What a nanobody needs at the exposed strand of a DUF4907 domain protein

The target is a DUF4907 domain-containing protein from Flavobacterium: MKNQFIVVLIIVCLIGCRKEPQFSTATFQTRNGWGYTIAINKKVVIKQSIIPTVVGNQSFVTKKEALKTAAVVLRKLKRFGNPTLTKNEIDSLQITYQHE
The binder is a nanobody, and its starting sequence is: QVQLQESGGGLVQPGGSLRLSCSASGSISNYISEGWYRQALGKQRELVANIFITGYIRYIDSVKGRFTISRDNAKNMVYLQMNSLKPEDTAVYFCNANVYRGGSHIDAQQYWGQGTQVTVSS

The two are predicted to dock like this:
């Protein structure tokens, strides 16, 4: 009797657990540094090879800086559906880049 | 290059229904998400619902079970079915699209419609 309730709960969980998407991020090496990707259900929807809002098409100097930036993008995408970074948001991350 | 145009707003009684439509002109080949935002008089614009390229849909808590977002890919249209409308749903509703153009673009691009008024009053 009680074992049937456990089996029913497992089946319901398997059916219902697929409605939330998996958001993920990864880094990749560019010619001059690092970039990041954002994926939803394993489909890459953003591939960012340069630092957003910064002139000169500069890649992130380190993997850590790319990951730190990607985390902000991911959070905004999850909460607001908006992956766009502002200049102020990039500035607050204190990313290393060449000024021109 | 994307222009968004909302339609379907109007005046309704509490408990009534409206269907908002958003048409897009131009090329939307690499969208990330599309959605609806609203702005009540004197308030900041807030998310209502969005739909991602993967088909995932998100609603704010105050509209869950009453509003339904959907997309017609063939017609390049996004819809918001609003049922059981309440006075607190009164706002200008904006269509929004987030597009990623090309691999080396430094920012995703956002597009906004001009808005359509929804008024819920007795």
């Amino acid at each position: 009797m009680k074992n049937q309730f456990i089996v029913v709960l497992i089946i319901v969980c398997l059916i219902g657990c697929r409605k939330e998407p998996q958001f993920s991020t990864a880094t990749f090496q560019t010619r001059n540094g690092w970039g990041y990707t954002i994926a939803i259900n394993k489909k890459v929807v953003i591939k960012q090879s340069i630092i957003p809002t910064v002139v000169g098409n500069q890649s992130f100097v380190t993997k850590k800086e790319a990951l730190k930036t990607a985390a902000v993008v991911l959070r905004k995408l999850k909460r607001f559906g908006n992956p766009t970074l502002t200049k102020n948001e990039i500035d607050s991350l204190q990313i290393t880049y060449q000024h021109e | 290059q994307v222009q968004l145009q909302e339609s379907g707003g109007g005046l309704v009684q509490p408990g009534g229904s409206l269907r908002l439509s958003c048409s897009a002109s131009g090329s939307i080949s690499n969208y990330i998400s599309e959605g609806w935002y609203r702005q009540a008089l004197g308030k900041q614009r807030e998310l209502v619902a969005n739909i991602f390229i993967t088909g995932y849909i998100r609603y704010i808590d105050s509209v869950k079970g009453r509003f339904t977002i959907s997309r017609d890919n063939a017609k390049n249209m996004v819809y918001l079915q609003m049922n059981s409308l309440k006075p607190e749903d009164t706002a200008v509703y904006f269509c929004n699209a987030n597009v990623y153009r090309g691999g080396s673009h430094i920012d995703a691009q956002q597009y906004w419609g001009q808005g359509t008024q929804v008024t819920v009053s007795s």

The site centers on the target's strand residues Phe23, Ile40 and Lys43 to Gln48. Around them lie the helix residues Leu77, Lys78 and Phe80 and loop residues including Glu20, Pro21, Ile50 and Gly81 to Thr84. It mixes greasy patches with lysines and open backbone. Numbering is sequential along each chain, not an antibody scheme. Structures and binding outcomes alike are computed, not measured, so whether any design really binds is unknown. The starting design has no reliably predicted pose, and it serves as the first parent sequence.

1. Say whether Asn50→Thr and Arg58→Lys in CDR2, with Gly103→Leu in CDR3, raise binding.
Prediction: They don't; binding is flat, and the parent sequence stays. The parent offers no dependable contacts for comparison. In the variant, Lys58 hydrogen-bonds to the backbone of target Lys78, while Thr50 lightly meets Phe80 and Gly81, and Leu103 grazes Lys47. Lysine keeps arginine's positive charge, which may be why this exchange is tolerated.

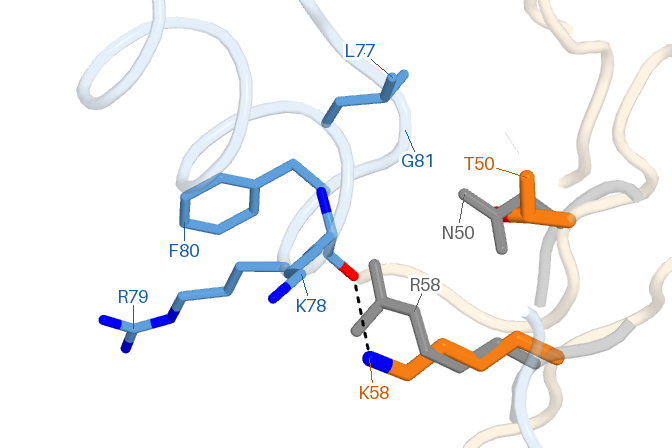
Binder mutations Arg58→Lys and Asn50→Thr near target Leu77, Lys78, Arg79, Phe80 and Gly81, with the old side chains gray, the new ones orange and the target's residues blue. Here and below, any dashes link polar atoms that lie close in one sampled model; a bond that most other predictions lack is treated as absent in the text.

2. Is binding to the target preserved in the Ile32→Val (CDR1), Phe52→Val (CDR2) variant?
Prediction: No, it's reduced, and the parent sequence stays. Both mutations trim a greasy side chain, and the second also removes an aromatic ring. Lost hydrophobic surface is a plausible cause, but neither version has a pose firm enough to confirm it.

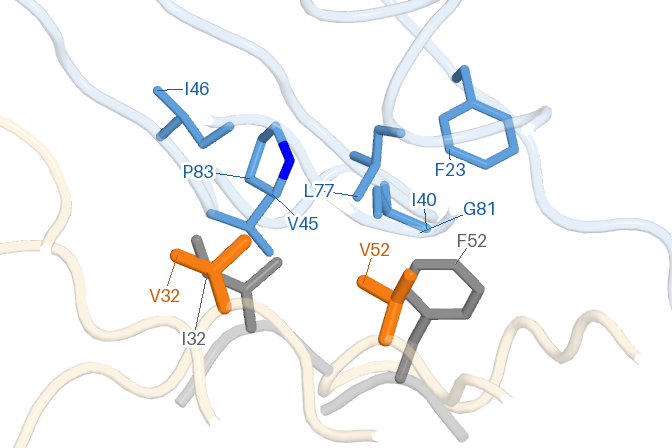
Binder mutations Ile32→Val and Phe52→Val near target Phe23, Ile40, Val45, Ile46, Leu77, Gly81 and Pro83.

3. State how the Phe52→Asn (CDR2) and Tyr100→Arg (CDR3) substitutions alter the interaction between the binder and the target.
Prediction: The interaction is diminished, so neither mutation is kept. Each replaces an aromatic ring with a polar or charged side chain, which probably suits the greasy parts of this site less well. Contacts are unreliable before and after, and the pair leaves the two effects unseparated.

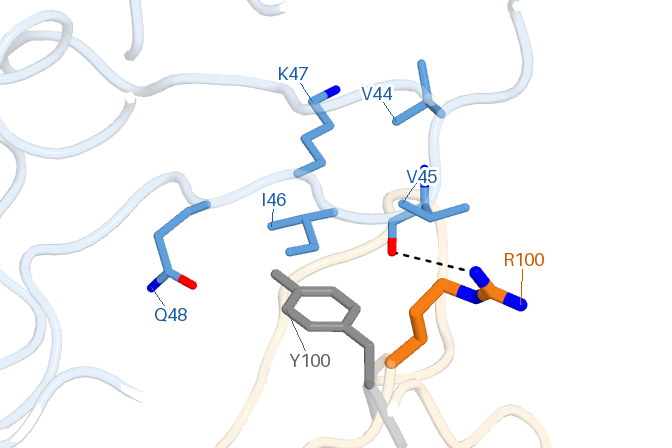
Binder mutation Tyr100→Arg near target Val44, Val45, Ile46, Lys47 and Gln48.

4. Gain, loss or no change from Ile32→Thr (CDR1), Arg58→Glu (CDR2) and Gly103→Arg (CDR3)?
Prediction: Loss; the parent sequence stays. The candidate swaps a greasy residue for a polar one, reverses a charge and adds a new one. Glutamate might have been expected to suit nearby Lys78, so simple charge matching doesn't account for the result, and no dependable contacts exist to explain it.

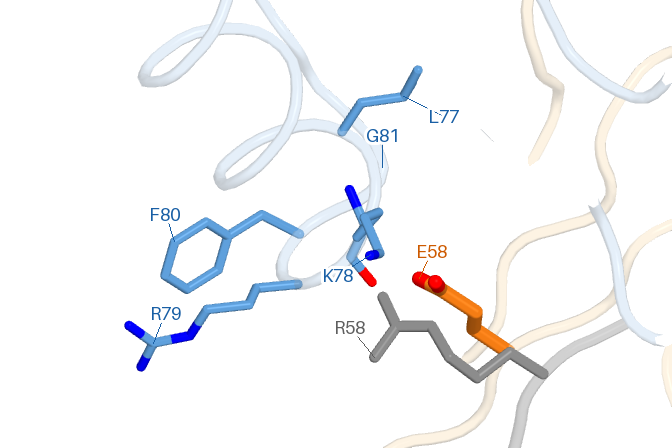
Binder mutation Arg58→Glu near target Leu77, Lys78, Arg79, Phe80 and Gly81.

5. I'm planning to introduce Ser33→Leu in CDR1 and Tyr56→Trp in CDR2. What happens to binding?
Prediction: Binding decreases, and the parent sequence is retained. Leucine gives up serine's polar group, while tryptophan is bulkier than tyrosine. Either could be the problem, but without a trustworthy pose on either side the contacts can't say which.

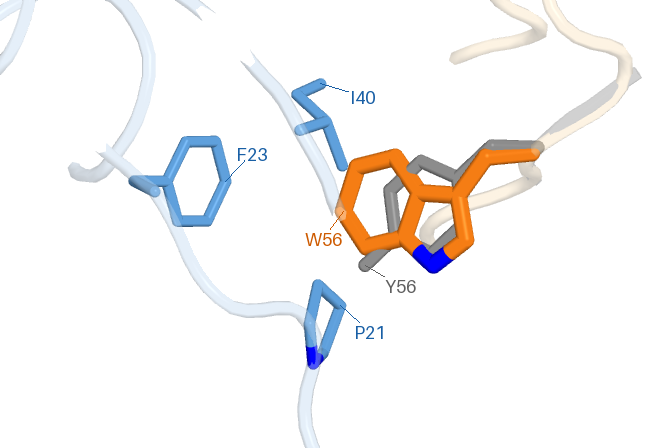
Binder mutation Tyr56→Trp near target Pro21, Phe23 and Ile40, with the old binder laid onto the new pose.

6. Does the CDR2 pair Tyr56→Val and Arg58→Met leave binding intact?
Prediction: Yes, essentially untouched, though with no gain the parent sequence stays. Valine is much smaller than tyrosine, and methionine drops arginine's charge. With no settled pose in either version, this flat result can't show whether the two positions are unimportant or simply not yet engaged.

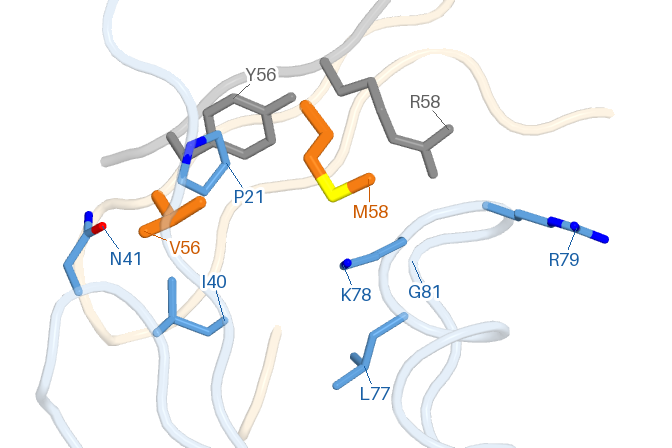
Binder mutations Arg58→Met and Tyr56→Val near target Pro21, Ile40, Asn41, Leu77, Lys78, Arg79 and Gly81.

7. Say whether Ser33→Asn (CDR1) with Ala108→Ile (CDR3) raises binding.
Prediction: It does, by a large margin, and both mutations carry forward into a new parent sequence. The pose now becomes readable: the Asn33 side chain hydrogen-bonds to the backbone of target Gly81, and Ile108 makes light contact with Gln48 and Thr84. Asparagine's larger polar group may reach what serine's doesn't, but nothing here separates its share from isoleucine's.

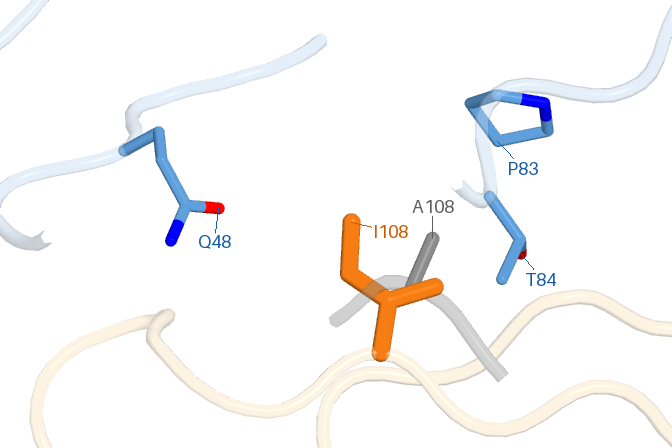
Binder mutation Ala108→Ile near target Gln48, Pro83 and Thr84.

8. Is binding to the target preserved in the Arg58→Tyr (CDR2), Gln110→Tyr (CDR3) variant?
Prediction: No, it's heavily reduced, and the parent sequence stays. In the parent, Arg58 hydrogen-bonds to the backbone of Leu77 and Lys78 and lies along Lys78, while Gln110 hydrogen-bonds to Asn82. The variant's pose is no longer dependable. Tyrosine lacks arginine's charge and reach, a likely handicap, though position 110 changed too.

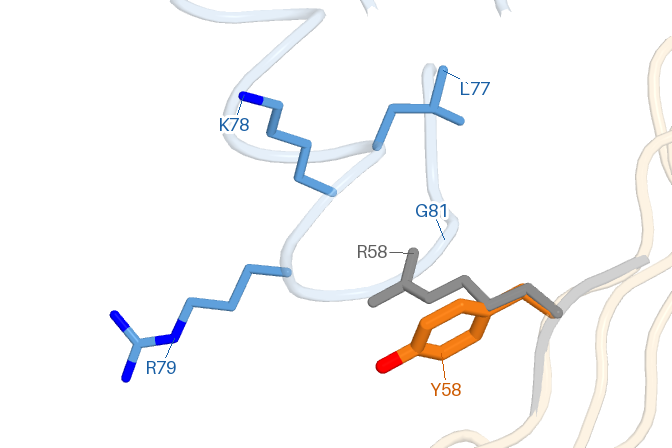
Binder mutation Arg58→Tyr near target Leu77, Lys78, Arg79 and Gly81, with the variant laid onto the earlier design's pose.

9. State how Asn33→Lys (CDR1), His105→Tyr and Gln110→Tyr (both CDR3) alter the interaction between the binder and the target.
Prediction: The interaction is severely diminished; none of the three is kept. The parent's Asn33 bond to the Gly81 backbone and Gln110 bond to Asn82 are no longer reliably seen, nor is the slight touch of His105 on Lys47 and Gln48. Lysine brings a charge where a neutral polar group had fitted, which may hurt, but the blame is shared among three mutations.

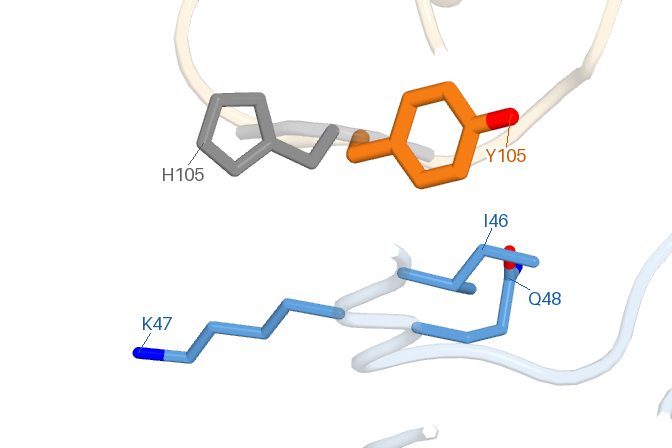
Binder mutation His105→Tyr near target Ile46, Lys47 and Gln48, with the variant laid onto the earlier design's pose.

10. Gain, loss or no change from Thr54→Ile and Tyr56→Trp in CDR2, with Asn98→Gln in CDR3?
Prediction: Loss, and a large one; the parent sequence stays. There, Thr54 rests on Lys43 and Val45, Tyr56 on Pro21 and Ile40, and Asn98 sits against Pro83 while hydrogen-bonding to Thr84. The variant keeps no dependable pose. Tryptophan's extra bulk at position 56 is one suspect, but the trio can't be untangled here.

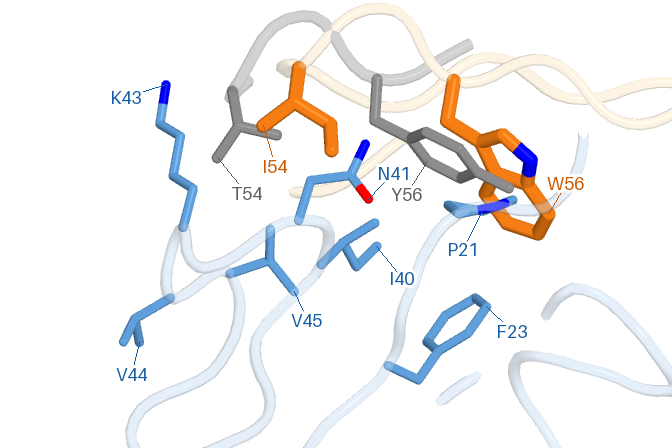
Binder mutations Tyr56→Trp and Thr54→Ile near target Pro21, Phe23, Ile40, Asn41, Lys43, Val44 and Val45.

11. I'm planning to introduce Phe52→Ile in CDR2 and Ile106→Gly in CDR3. What happens to binding?
Prediction: Binding decreases sharply, so the parent sequence is unchanged. Its Phe52 fills a greasy patch formed by target Ile40, Val45 and Leu77, and its Ile106 leans on Ile50. Isoleucine has no aromatic ring and glycine has no side chain at all, so lost hydrophobic contact is the likely reason, shared between the two.

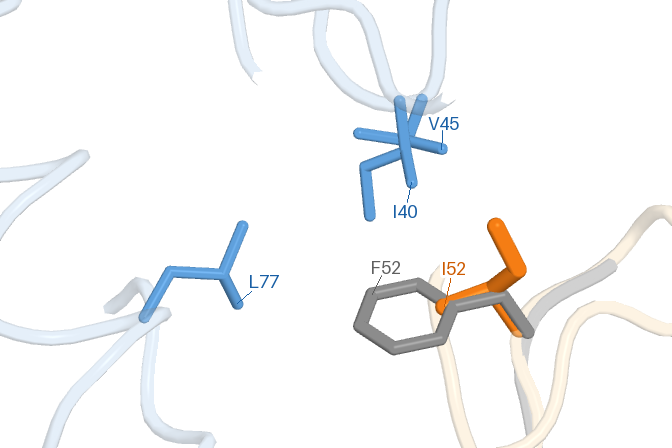
Binder mutation Phe52→Ile near target Ile40, Val45 and Leu77, with the variant laid onto the earlier design's pose.

12. Does pairing Phe52→Tyr (CDR2) with Gln110→Ile (CDR3) leave binding intact?
Prediction: No, it badly impairs binding, and the parent sequence stays. Tyrosine keeps the ring but adds a polar hydroxyl where Phe52 meets Ile40, Val45 and Leu77, perhaps a poor match for so greasy a patch. Isoleucine also can't reproduce Gln110's hydrogen bond to Asn82, so either mutation may contribute.

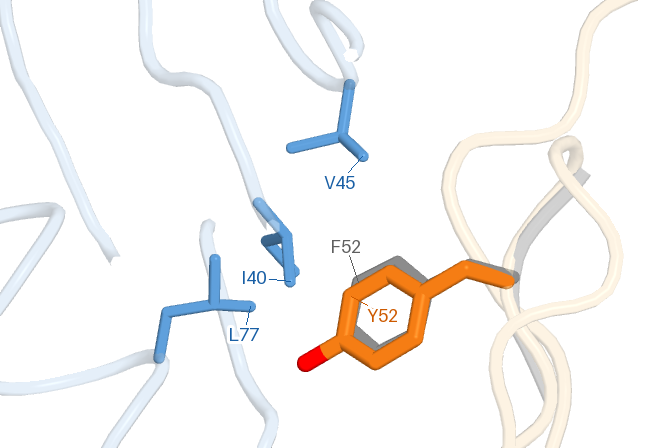
Binder mutation Phe52→Tyr near target Ile40, Val45 and Leu77, with the variant laid onto the earlier design's pose.

13. Say whether Thr54→Ile and Tyr56→Val in CDR2, with Asn98→Phe in CDR3, raise binding.
Prediction: They do, and all three carry forward into a new parent sequence. Ile54 keeps Thr54's contacts with Lys43 and Val45 and adds Ile40; Val56 still covers Pro21 and Ile40. Phe98 trades Asn98's hydrogen bond to Thr84 for broader contact with Asn82, Pro83 and Thr84. Phe52 and Arg58 now reach Phe23, although Phe52 leaves Val45, Arg58 loses its bond to the Leu77 backbone and Gln110 its bond to Asn82. Added hydrophobic contact probably outweighs these losses.

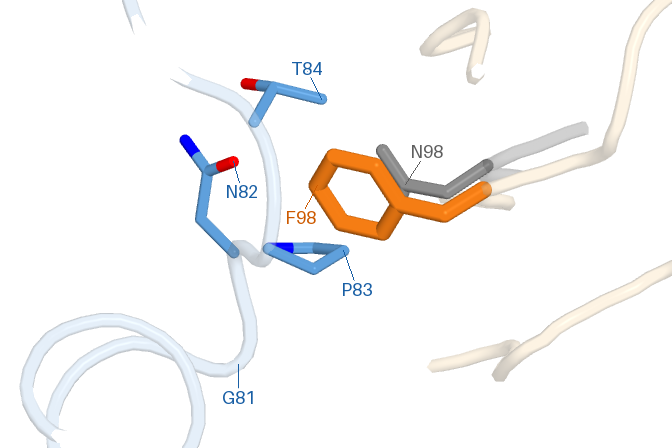
Binder mutation Asn98→Phe near target Gly81, Asn82, Pro83 and Thr84.

14. Is binding to the target preserved in the Asn33→Tyr (CDR1), Phe52→His and Val56→Phe (both CDR2) variant?
Prediction: No, it's greatly reduced, and the parent sequence stays. Three working contacts are disturbed at once: Asn33 with the Gly81 backbone, Phe52 with Phe23, Ile40 and Leu77, and Val56 with Pro21 and Ile40. Histidine is more polar than phenylalanine, a probable drawback in that patch, but no single mutation can be blamed.

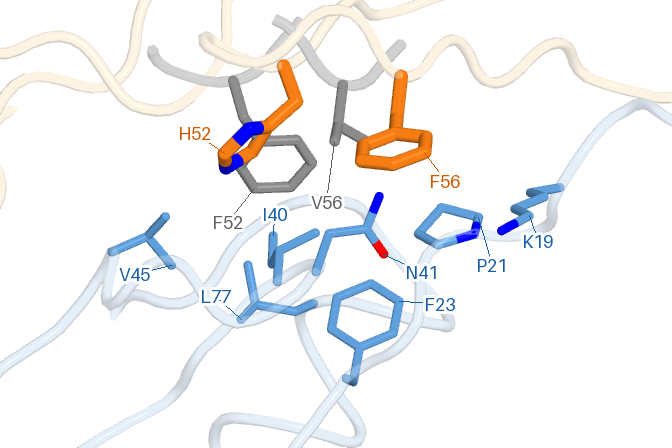
Binder mutations Val56→Phe and Phe52→His near target Lys19, Pro21, Phe23, Ile40, Asn41, Val45 and Leu77.

15. State how Phe52→Tyr (CDR2), Phe98→Trp and Ile106→Glu (both CDR3) alter the interaction between the binder and the target.
Prediction: The interaction is strongly diminished; the parent sequence stays. In it, Phe98 covers Asn82, Pro83 and Thr84, while Ile106 sits on Ile50 and its backbone hydrogen-bonds to Gln48. Glutamate puts a charge beside greasy Ile50, a likely penalty, but the changes at 52 and 98 may matter as much.

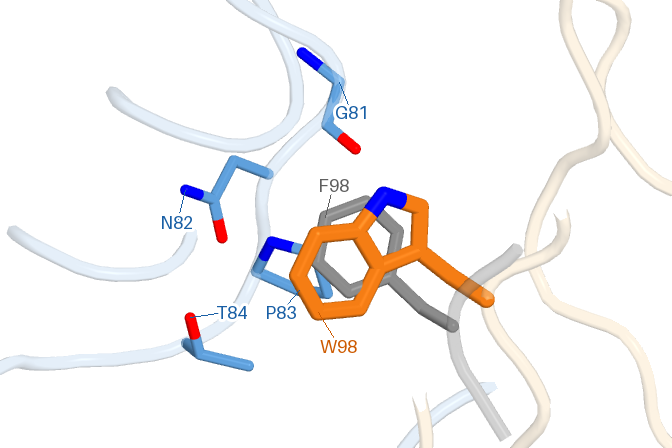
Binder mutation Phe98→Trp near target Gly81, Asn82, Pro83 and Thr84.

16. Gain, loss or no change from Asn33→Thr (CDR1) and Gln110→Ile (CDR3)?
Prediction: No change, so the parent sequence is retained. Thr33 only brushes Gly81, losing Asn33's hydrogen bond to its backbone, but framework Tyr37 now makes one there. Ile110 settles against Thr84, where Gln110 had no steady contact. These gains may offset the loss.

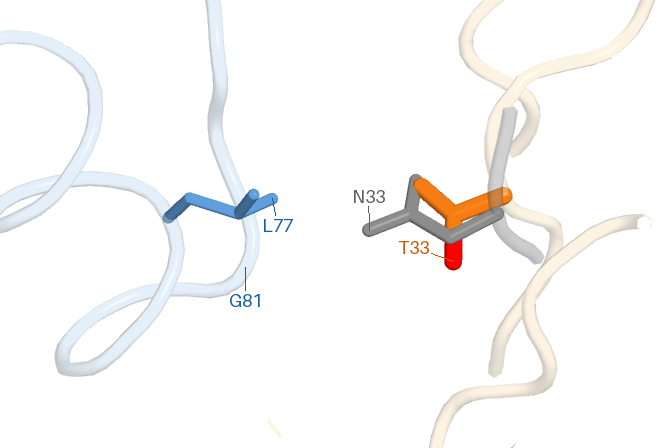
Binder mutation Asn33→Thr near target Leu77 and Gly81.

17. I'm planning to introduce Tyr100→Trp and Ser104→Arg, both in CDR3. What happens to binding?
Prediction: Binding increases, and both mutations are carried forward. Tyr100's hydrogen bond to the Lys47 backbone gives way to Trp100 lying against Ile46 and Gln48, and Arg58 regains its bond to the Leu77 backbone. Tryptophan's larger aromatic surface is a plausible source of the gain. Arg104, like Ser104, shows no steady contact, so its part is unclear.

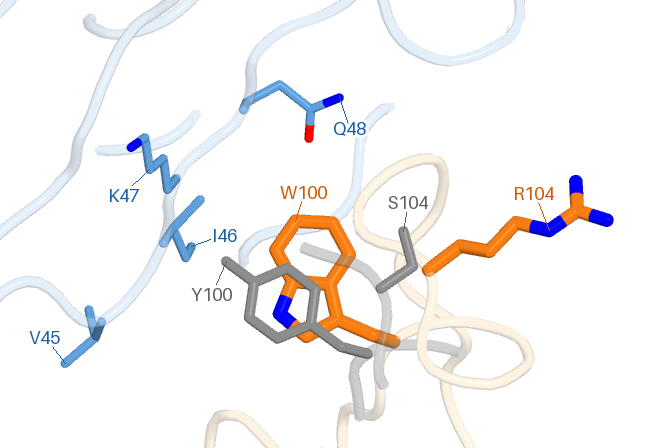
Binder mutations Tyr100→Trp and Ser104→Arg near target Val45, Ile46, Lys47 and Gln48.

The last candidate is the best overall, with predicted binding far stronger than the start's and a confidently modelled interface. It carries Ser33→Asn, Thr54→Ile, Tyr56→Val, Asn98→Phe, Tyr100→Trp, Ser104→Arg and Ala108→Ile: QVQLQESGGGLVQPGGSLRLSCSASGSISNYINEGWYRQALGKQRELVANIFIIGVIRYIDSVKGRFTISRDNAKNMVYLQMNSLKPEDTAVYFCNAFVWRGGRHIDIQQYWGQGTQVTVSS

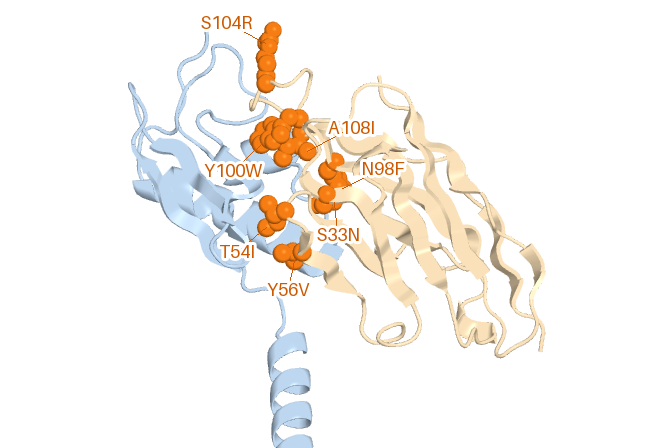
The whole final complex, with the target pale blue, the binder pale orange and the side chains that differ from the start shown as orange spheres.

What does this target want from a binder? The predictions favor a greasy CDR2 center. Phe52 sits on Phe23, Ile40 and Leu77, and every replacement tried, whether Val, Asn, Ile, Tyr or His, came in a losing combination. Beside it, compact Ile54 and Val56 suit Lys43, Val45, Pro21 and Ile40; aromatic Trp or Phe at 56 appeared only in losing sets.

At position 58, a long, positively charged side chain looks best. Arg58 reaches the Leu77 and Lys78 backbone, while Glu and Tyr accompanied losses. Lys and Met were neutral, but only before a clear pose existed. At position 33, a modest polar residue is favored: Asn bonds to the Gly81 backbone and Thr proved tolerable, whereas Leu, Lys and Tyr came with losses.

In CDR3, the predictions favor Phe98 over the Asn82 to Thr84 loop, Trp100 against Ile46 and Gln48, Ile106 on Ile50 and Ile108 by Pro83 and Thr84. Gly or Glu at 106 is best avoided, as are Gln or Trp at 98, though all were tested only in company. Framework Tyr37, bonded to the Phe80 backbone, and Lys64, paired with oppositely charged Glu20, complete the modelled interface and seem worth keeping.